Substitutions in a minibinder against a YkgJ family protein

The target was a YkgJ family cysteine cluster protein from Verrucomicrobiae, possibly a single domain of it.

Target sequence: MHLQLRRKTAMTMPMSTPCLFPTSPTSLFRTMAAKDSQAAISSLCRQCTLCCTGVLFVDVQLQHSREVDFLEERGVDLAWDQKEAYLDQPCDCLGEQGCCRIYEHRPSMCAAFECSLLTSYLGGTVSLSDCQTQVQRAHAMIAEIESLLQALGQDDRSIPLFYRIEEVLAQPWDLAEPALIQKQREKLFEGSGALSAFLEEHFLEKGPSVS

Starting binder: MAFLIELPNGMHYFGFHDFLELVARLIILKAKIKGGDISDEVFEQFRIVQEELQESMQFYREFKERKRKKRKKKKK

A model of the two together, with the target as the first chain:
Amino acid sequence: MHLQLRRKTAMTMPMSTPCLFPTSPTSLFRTMAAKDSQAAISSLCRQCTLCCTGVLFVDVQLQHSREVDFLEERGVDLAWDQKEAYLDQPCDCLGEQGCCRIYEHRPSMCAAFECSLLTSYLGGTVSLSDCQTQVQRAHAMIAEIESLLQALGQDDRSIPLFYRIEEVLAQPWDLAEPALIQKQREKLFEGSGALSAFLEEHFLEKGPSVS
Amino acid sequence: MAFLIELPNGMHYFGFHDFLELVARLIILKAKIKGGDISDEVFEQFRIVQEELQESMQFYREFKERKRKKRKKKKK
Repeated sequence: MHLQLRRKTAMTMPMSTPCLFPTSPTSLFRTMAAKDSQAAISSLCRQCTLCCTGVLFVDVQLQHSREVDFLEERGVDLAWDQKEAYLDQPCDCLGEQGCCRIYEHRPSMCAAFECSLLTSYLGGTVSLSDCQTQVQRAHAMIAEIESLLQALGQDDRSIPLFYRIEEVLAQPWDLAEPALIQKQREKLFEGSGALSAFLEEHFLEKGPSVS
Repeated sequence: MAFLIELPNGMHYFGFHDFLELVARLIILKAKIKGGDISDEVFEQFRIVQEELQESMQFYREFKERKRKKRKKKKK
């Protein structure tokens, strides 16, 4: 027994008989609550954008040739590893106000992804206000890191955040560098560690897969 | 040594903890040197860890090369 590939379970589809009358307050409230939750989720994710900007991960593997064709038809260049195609982040499809320009045609992996924060909200273990607080905290940490990166000569935001951090911290550590530069690199180290731990705690599932 | 981790859903996230461990070693070695520990062993470890950090940049170099090719393609 044991390590078997799990078949994909059928999703639980809401079995609903449309309520033609609002004769059941519970049924009406559930419908309104579901609509309110979708609006809240949409607003939260537009404010967040961490799963599309190269903060939580750096690419998305495309699972179907039709996803590849759709993106290439629209001028989106893909990364290739042999026969596997990847959509690099930050995603070219992320538009203004945190909206995905191709939301109705998202790659299957984007459509299936649910960060730990959202899972906790949908599961009822955190409030919307708590989610907004964690998003604001993440962005405050990112803003401080970006200020340090800019001061240290790396502000190319077309590159994922942790790649930019890696580039700066992997530069040779010259013991004769000015004290200000050394301090800024140490602050970047401390801040990026804090951000990484914070993201793992609130936005990522415990224990990412290791190959 | 690679620091990019593939998730089961085919997304890659950055295995940043391993990278930060190397940086932490540099900070400790730097503090030892500034504190007067000027042994050959400390300086050699400082050099070795910096080389490991440079070698960890493989995925970033590949990413930059892809971005360079995309920018040239758009200018055509």

Every structure and binding outcome here came from computational prediction, and none was measured.

Step 1. We begin with M11R+Y13R, in the binder's second strand. M11 lay against target F57, V60, M109 and F113, and Y13 against F57. As modeled, the pair appeared to leave binding unaffected, so the starting design remained the parent sequence. Both arginines still touched F57, while R11 hydrogen-bonded to the target's M109 backbone and R13 paired with its E200. Arginine's long aliphatic stem probably stood in for the hydrophobic side chains.

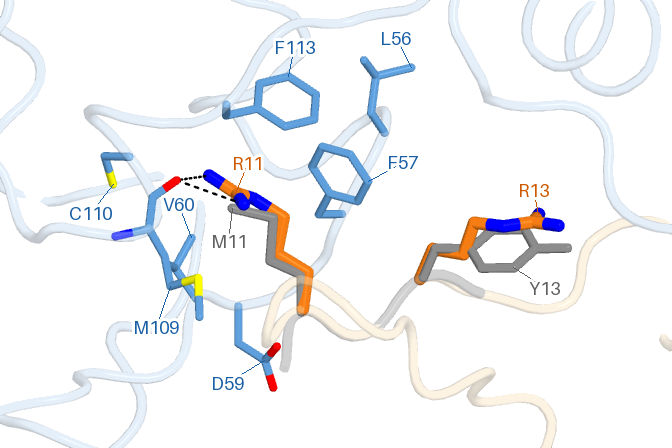
M11R+Y13R near target F57, V60, M109 and F113, with old side chains gray, new ones orange and target residues blue. Only one of the repeated predictions is pictured each time, with dashes for its possible hydrogen bonds; the text counts only contacts that most of the models share.

Step 2. Next came L20V+L53W. L20, in the first helix, rested on target F189, and L53, in the second, on target A170. The model expected binding to fall sharply, and the pair was dropped. No reliable pose emerged, so we can only infer that tryptophan crowded A170, that valine fell short of F189, or both.

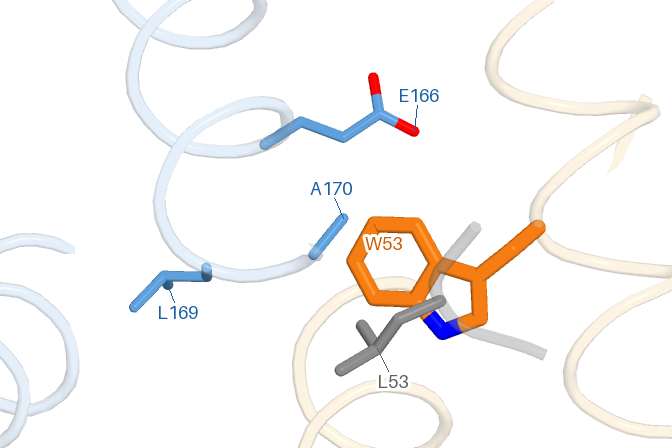
L53W beside target E166, L169 and A170.

Step 3. In A24R+K70L, the first-helix alanine had touched target F189, and the tail lysine had met target D77 and formed a salt bridge with D92. Introducing these substitutions kept predicted affinity about level, and the parent sequence stayed. R24 still touched F189. L70 lost the bridge, but binder K74 paired with D77, suggesting that the lysine-rich tail could compensate.

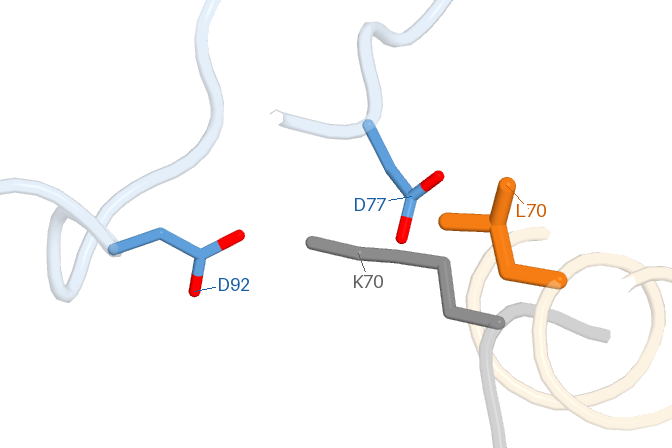
K70L with target D77 and D92.

Step 4. L26R+F63W changed both helices. L26 had leaned on target W173, and F63 on target D88, I159, P160 and Y163. The variant improved predicted binding and became the parent sequence. In a shifted pose, R26 kept W173 and hydrogen-bonded to the target backbone at L169 and Q171, while W63 bonded to it at V58. Binder H12 lost its strand pairing with V58, and R66 gained a bridge to target D59. Both new side chains combine a nonpolar surface with a hydrogen-bond donor, so either could have helped.

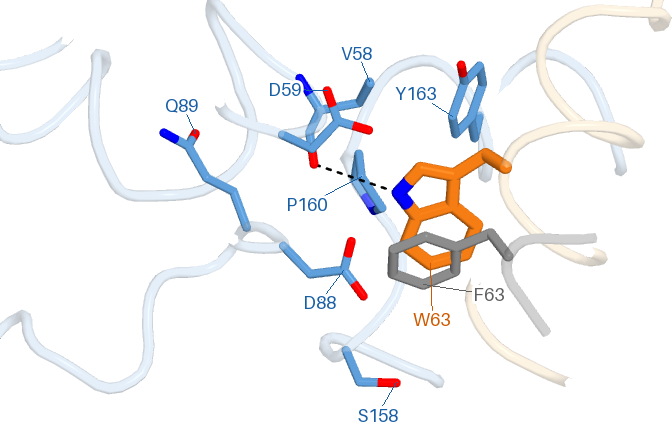
F63W among target V58, D88, P160 and Y163.

Step 5. A2W+R66I replaced an N-terminal alanine that grazed target E200 and the second-helix arginine paired with target D59. Following this change, the binder was predicted to bind more weakly, and it was set aside. The pose moved, W2 only brushed target E166, and I66 found no lasting partner. Losing the salt bridge was a plausible cost, though the tryptophan may have contributed.

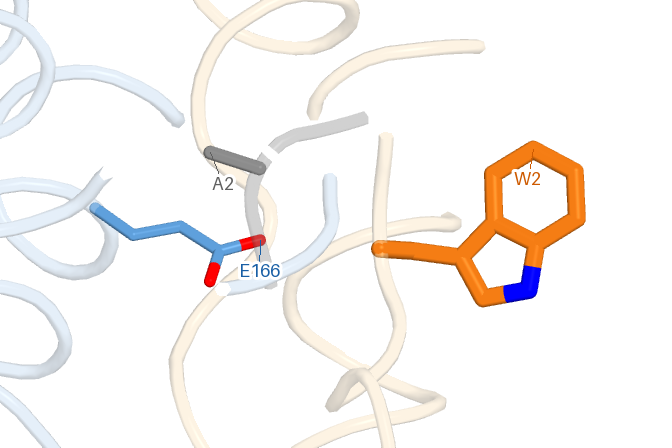
A2W near target E166, with the old binder overlaid on the new pose.

Step 6. With E6P+F16L, the first-strand glutamate had hardly reached target E205, whereas F16, in the first helix, spanned target F162, I165, E166, S192 and S196. The predicted interaction was essentially unaffected, and the parent sequence stood. P6 made no stable contact, and L16 retained only F162. Binder L20 reached target S192 in the adjusted pose, perhaps making up for the smaller side chain.

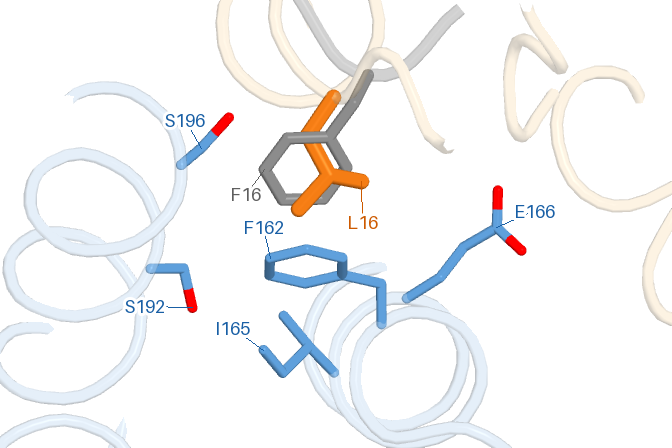
F16L facing target F162, I165, E166, S192 and S196.

Step 7. R26D+R66V removed the arginine engaging target L169, Q171 and W173, and the one bridging to target D59. The modeled pair appeared to impair binding severely and was discarded. The binder shifted, and neither replacement held a contact. Aspartate is short and cannot donate hydrogen bonds to backbone carbonyls, and valine cannot form a salt bridge, so both may have mattered.

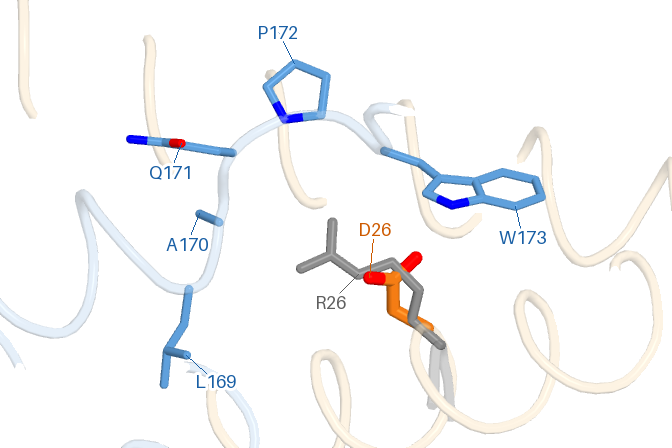
R26D beside target L169, Q171 and W173.

Step 8. Q50M+L53F altered the second helix, where Q50 touched target P172 and bonded to the W173 backbone, and L53 sat on target A170. The model expected binding to fall steeply, so the parent sequence was retained. No dependable pose was found. As in step 2, an aromatic ring at binder position 53 hinted at crowding, although methionine also gave up glutamine's ability to make that hydrogen bond.

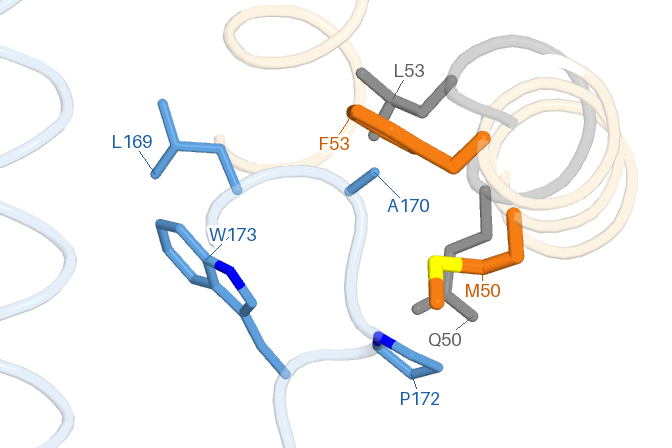
Q50M+L53F near target A170, P172 and W173.

Step 9. In A2K+F19K+I27T, A2 had skimmed target E200. Along the first helix, F19 covered target E166, L169 and A170, and I27 met target W173 and F189. Introducing the three greatly lowered predicted affinity, and they were not kept. K19 formed a salt bridge with E166 but left L169 and A170, while K2 and T27 had no steady partners. The new charge pair probably could not repay the lost hydrophobic packing.

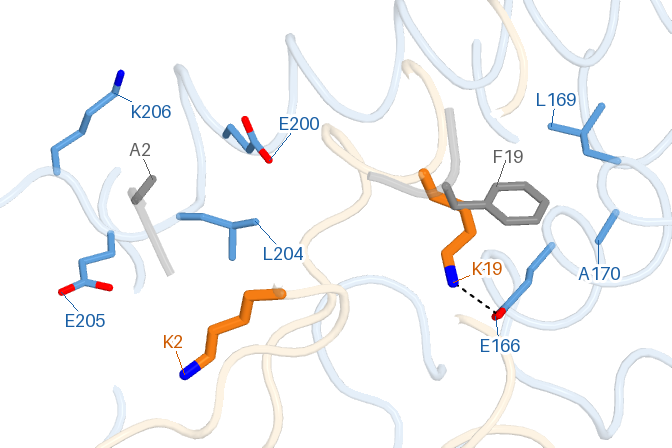
F19K+A2K with target E166, L169, A170 and E200.

Step 10. Then came I5R+M11T+K34E. I5, in the first strand, touched target P208, M11 by now had no stable contact, and K34, in the first helix, hydrogen-bonded to target Q182. This variant improved modeled binding and became the parent sequence. Yet R5 merely grazed P208, T11 the target's Q4 and L5, and E34 its Q182. The pose shifted, bringing binder M57 onto target E167 and W63 onto target D88, but the contacts did not clearly explain the gain.

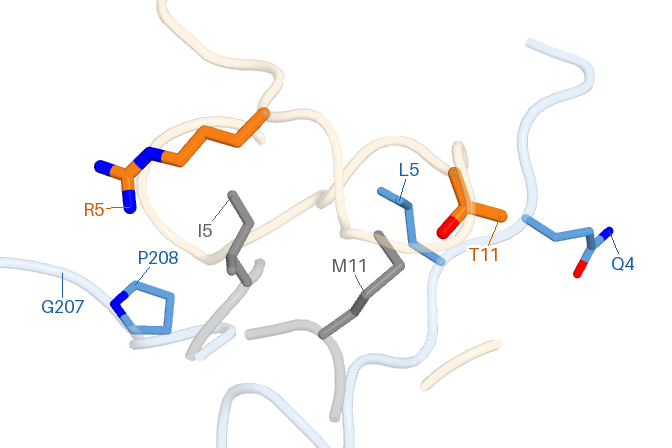
M11T+I5R near target Q4, L5 and P208, with the old binder overlaid on the new pose.

Step 11. H12P+K32R exchanged a strand histidine that brushed target Q4 and a first-helix lysine with no regular partner. Afterwards the binder was predicted to bind about as strongly as before, and the parent sequence stayed. The pose moved, but neither new residue engaged the target. H12 had already lost its strand pairing, which may explain why proline, lacking a backbone NH, was tolerated.

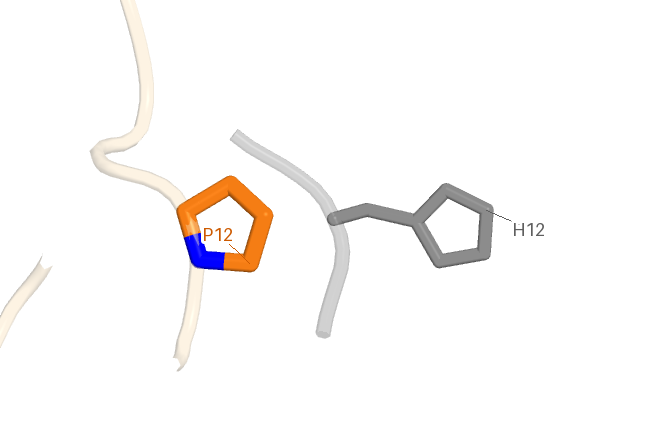
H12P, with the old binder overlaid on the new pose and no target residue near enough to draw.

Step 12. H12I+R26V revisited that histidine, along with the arginine bonded to the target's L169 and Q171 backbone and resting on W173. The predicted interaction was largely unaffected, and the pair was not adopted. I12 made no lasting contact. V26 lost the hydrogen bonds but kept W173, which binder F46 also reached in the shifted pose. Those bonds therefore seemed dispensable here, perhaps because nonpolar packing compensated.

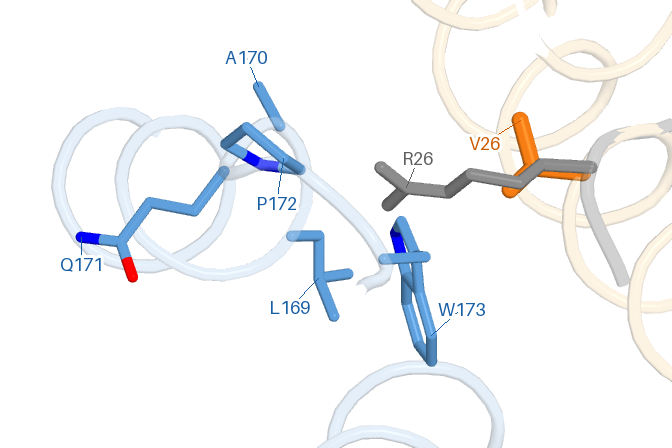
R26V beside target L169, Q171 and W173.

Step 13. In N9M+F59W+E62Y, loop residue N9 and second-helix E62 had no steady partners, and F59 touched target R7. The modeled trio appeared to leave binding about the same, so the parent sequence held. As the pose shifted, M9 settled against target F57, V60, M109, C110 and F113, Y62 hydrogen-bonded to target D81, and W59 brushed target Y163. Why these added contacts brought no predicted gain was unclear.

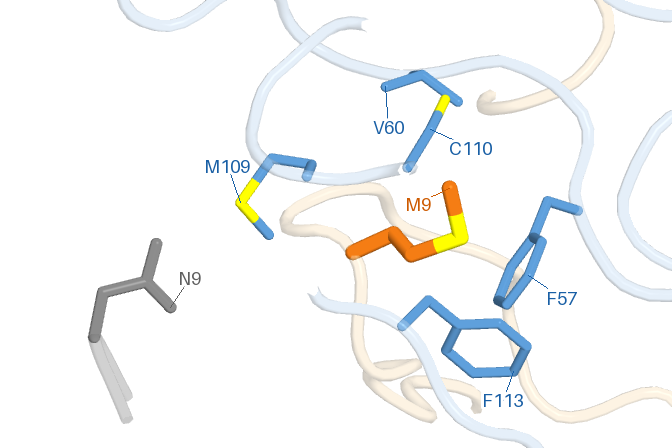
N9M among target F57, V60, M109, C110 and F113, with the old binder overlaid on the new pose.

Step 14. F19M+E55P replaced the ring over target E166, L169 and A170, and a second-helix glutamate with no stable contact. The model expected binding to fall a long way, and the variant was dropped. In a shifted pose, M19 kept E166 and L169 but lost A170, and P55 made no steady contact. Proline likely disturbed the helix, though losing F19 may also have hurt, as suspected in step 9.

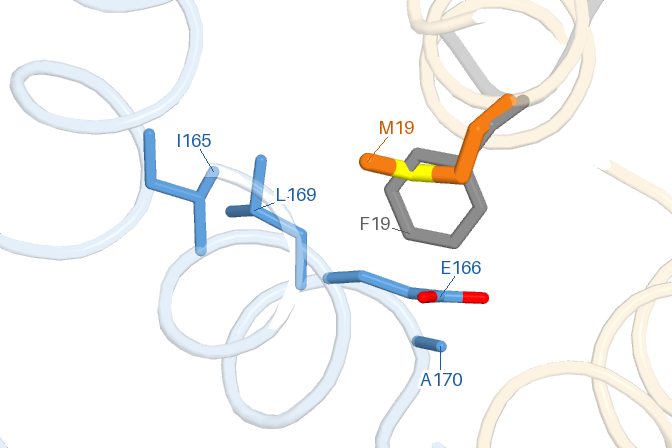
F19M facing target I165, E166, L169 and A170.

Step 15. E55Y+Y60V+W63R lay wholly in the second helix. E55 had no partner, Y60 touched target I159, Y163 and E167, and W63 touched target V58, D88, P160 and Y163. Introducing the set lowered predicted affinity, and it was not kept. The binder moved, and Y55 remained unengaged. Binder V60 met E166 and E167 but left I159 and Y163, while R63 bridged to D88 but left P160. Thinner aromatic cover over this patch probably outweighed the salt bridge.

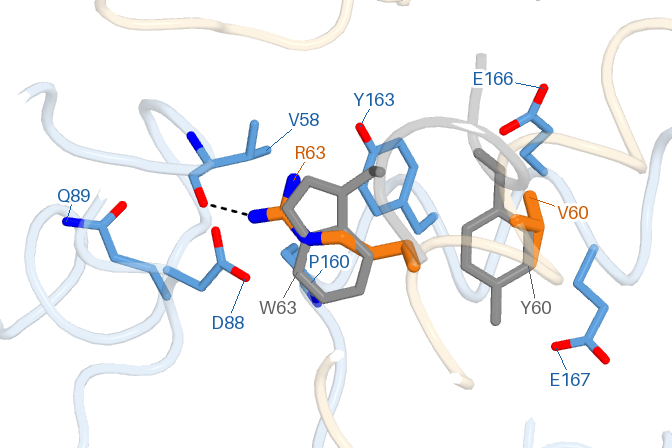
W63R+Y60V with target V58, D88, P160, Y163, E166 and E167.

Step 16. F46L+K67R also changed the second helix, where F46 rested on target L175 and K67 only skimmed target A79, D88 and S158. The variant improved predicted binding and became the parent sequence. L46 had no steady contact. In the shifted pose, R67 bridged to target D59 and D88, lay against A79, W80 and Y86, and made a backbone hydrogen bond with W80. Arginine's broad, charged tip plausibly suited these acidic strands, although its effect was not isolated from F46L.

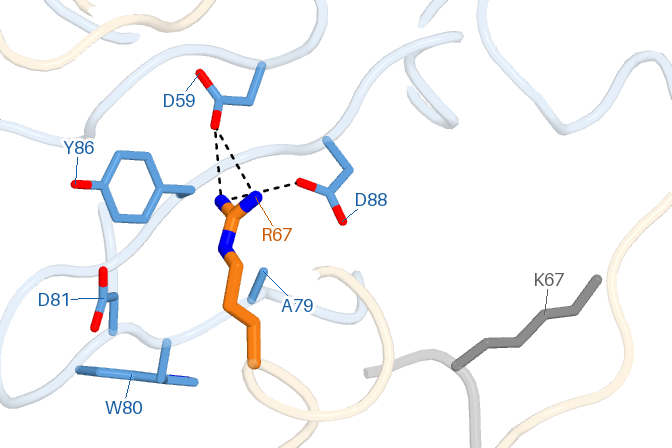
K67R among target D59, A79, W80, Y86 and D88, with the old binder overlaid on the new pose.

Step 17. Y13V+L46R+R67Y changed the strand tyrosine on target F57, the unengaged L46, and the arginine held between target D59 and D88. Following these substitutions, the binder was predicted to bind more weakly, and the parent sequence stood. It took a different pose, with V13 and R46 lacking stable contacts and Y67 hydrogen-bonding to target S158. The lost salt bridges, the lost F57 packing, or both were likely responsible.

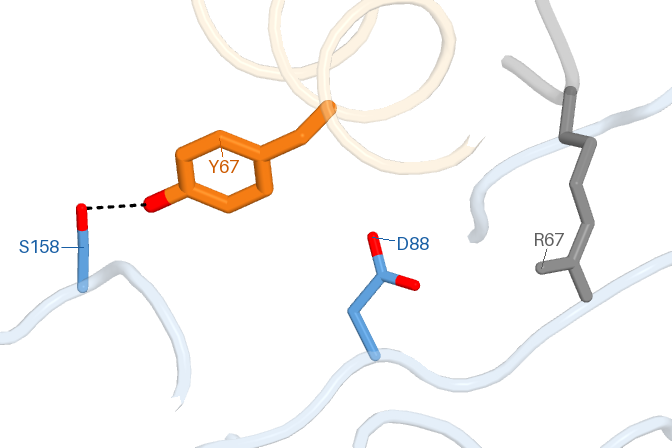
R67Y with target D88 and S158, with the old binder overlaid on the new pose.

Step 18. In A24D+R26F+Q50E, A24 had touched target F189, R26 had bonded to the target backbone from L169 to Q171, and Q50 had bonded to it at A170 while touching P172. The predicted interaction was strongly disfavored, and the variant was discarded. The pose shifted, with D24 still against F189, F26 on P172 and W173, and E50 hardly reaching P172. Since valine had been tolerated at position 26, likelier causes were the ring's bulk, a negative charge against F189, or glutamate's inability to donate a hydrogen bond.

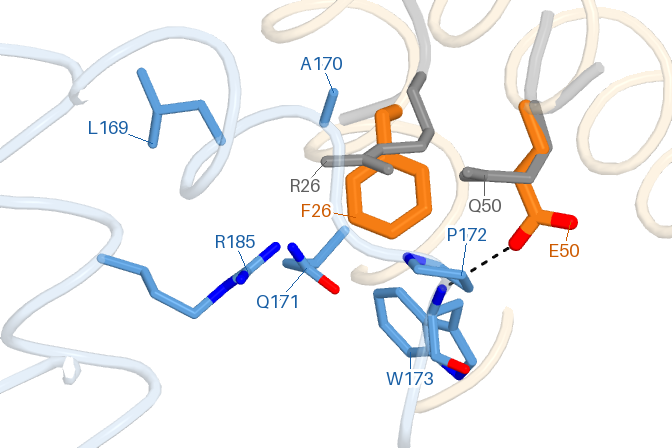
R26F+Q50E near target L169, A170, Q171, P172 and W173.

The best design overall came from step 16 and carried I5R+M11T+L26R+K34E+F46L+F63W+K67R. It was predicted to bind far better than the start, with a confidently modeled interface.

Final binder: MAFLRELPNGTHYFGFHDFLELVARRIILKAKIEGGDISDEVFEQLRIVQEELQESMQFYREWKERRRKKRKKKKK

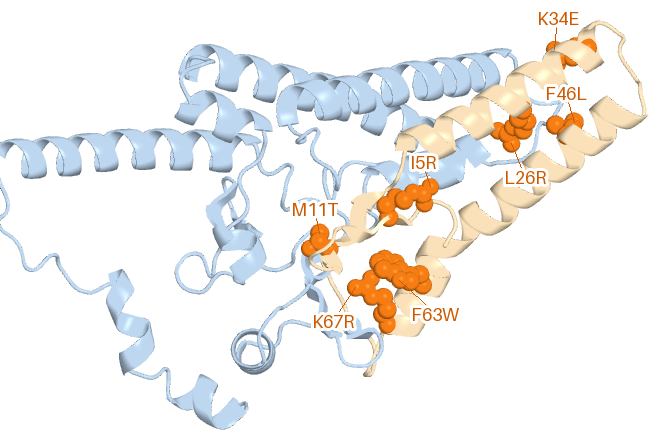
The whole final complex, with the target pale blue, the binder pale orange and side chains that differ from the start as orange spheres.

So what did this target want? The predictions favored a hydrophobic binder face along the target helices bearing F162 to A170 and F189. Binder F14, F19, L20, V23, I27, L53, M57 and Y60 supplied it, together with F16, where leucine also served. Beside it, binder L7, T11 and Y13 covered target F57, and H12 again paired with the target strand at V58 and D59, although positions 11 to 13 tolerated varied side chains in earlier poses.

Around that core, the predictions favored arginine at binder position 67 for target D59 and D88, and glutamine at 50 for the target backbone near A170. Position 26 took arginine or valine. Tryptophan at 63 was carried forward, but was not among the final interface contacts.

The predictions disfavored variants with aromatics at binder position 53, lysine or methionine at 19, acidic residues at 24, 26 or 50, phenylalanine at 26, or proline within the second helix. They also disfavored those that gave up both rings at 60 and 63, or a salt-bridging arginine at 66 or 67. Because substitutions always came in groups, each of these preferences remains an inference.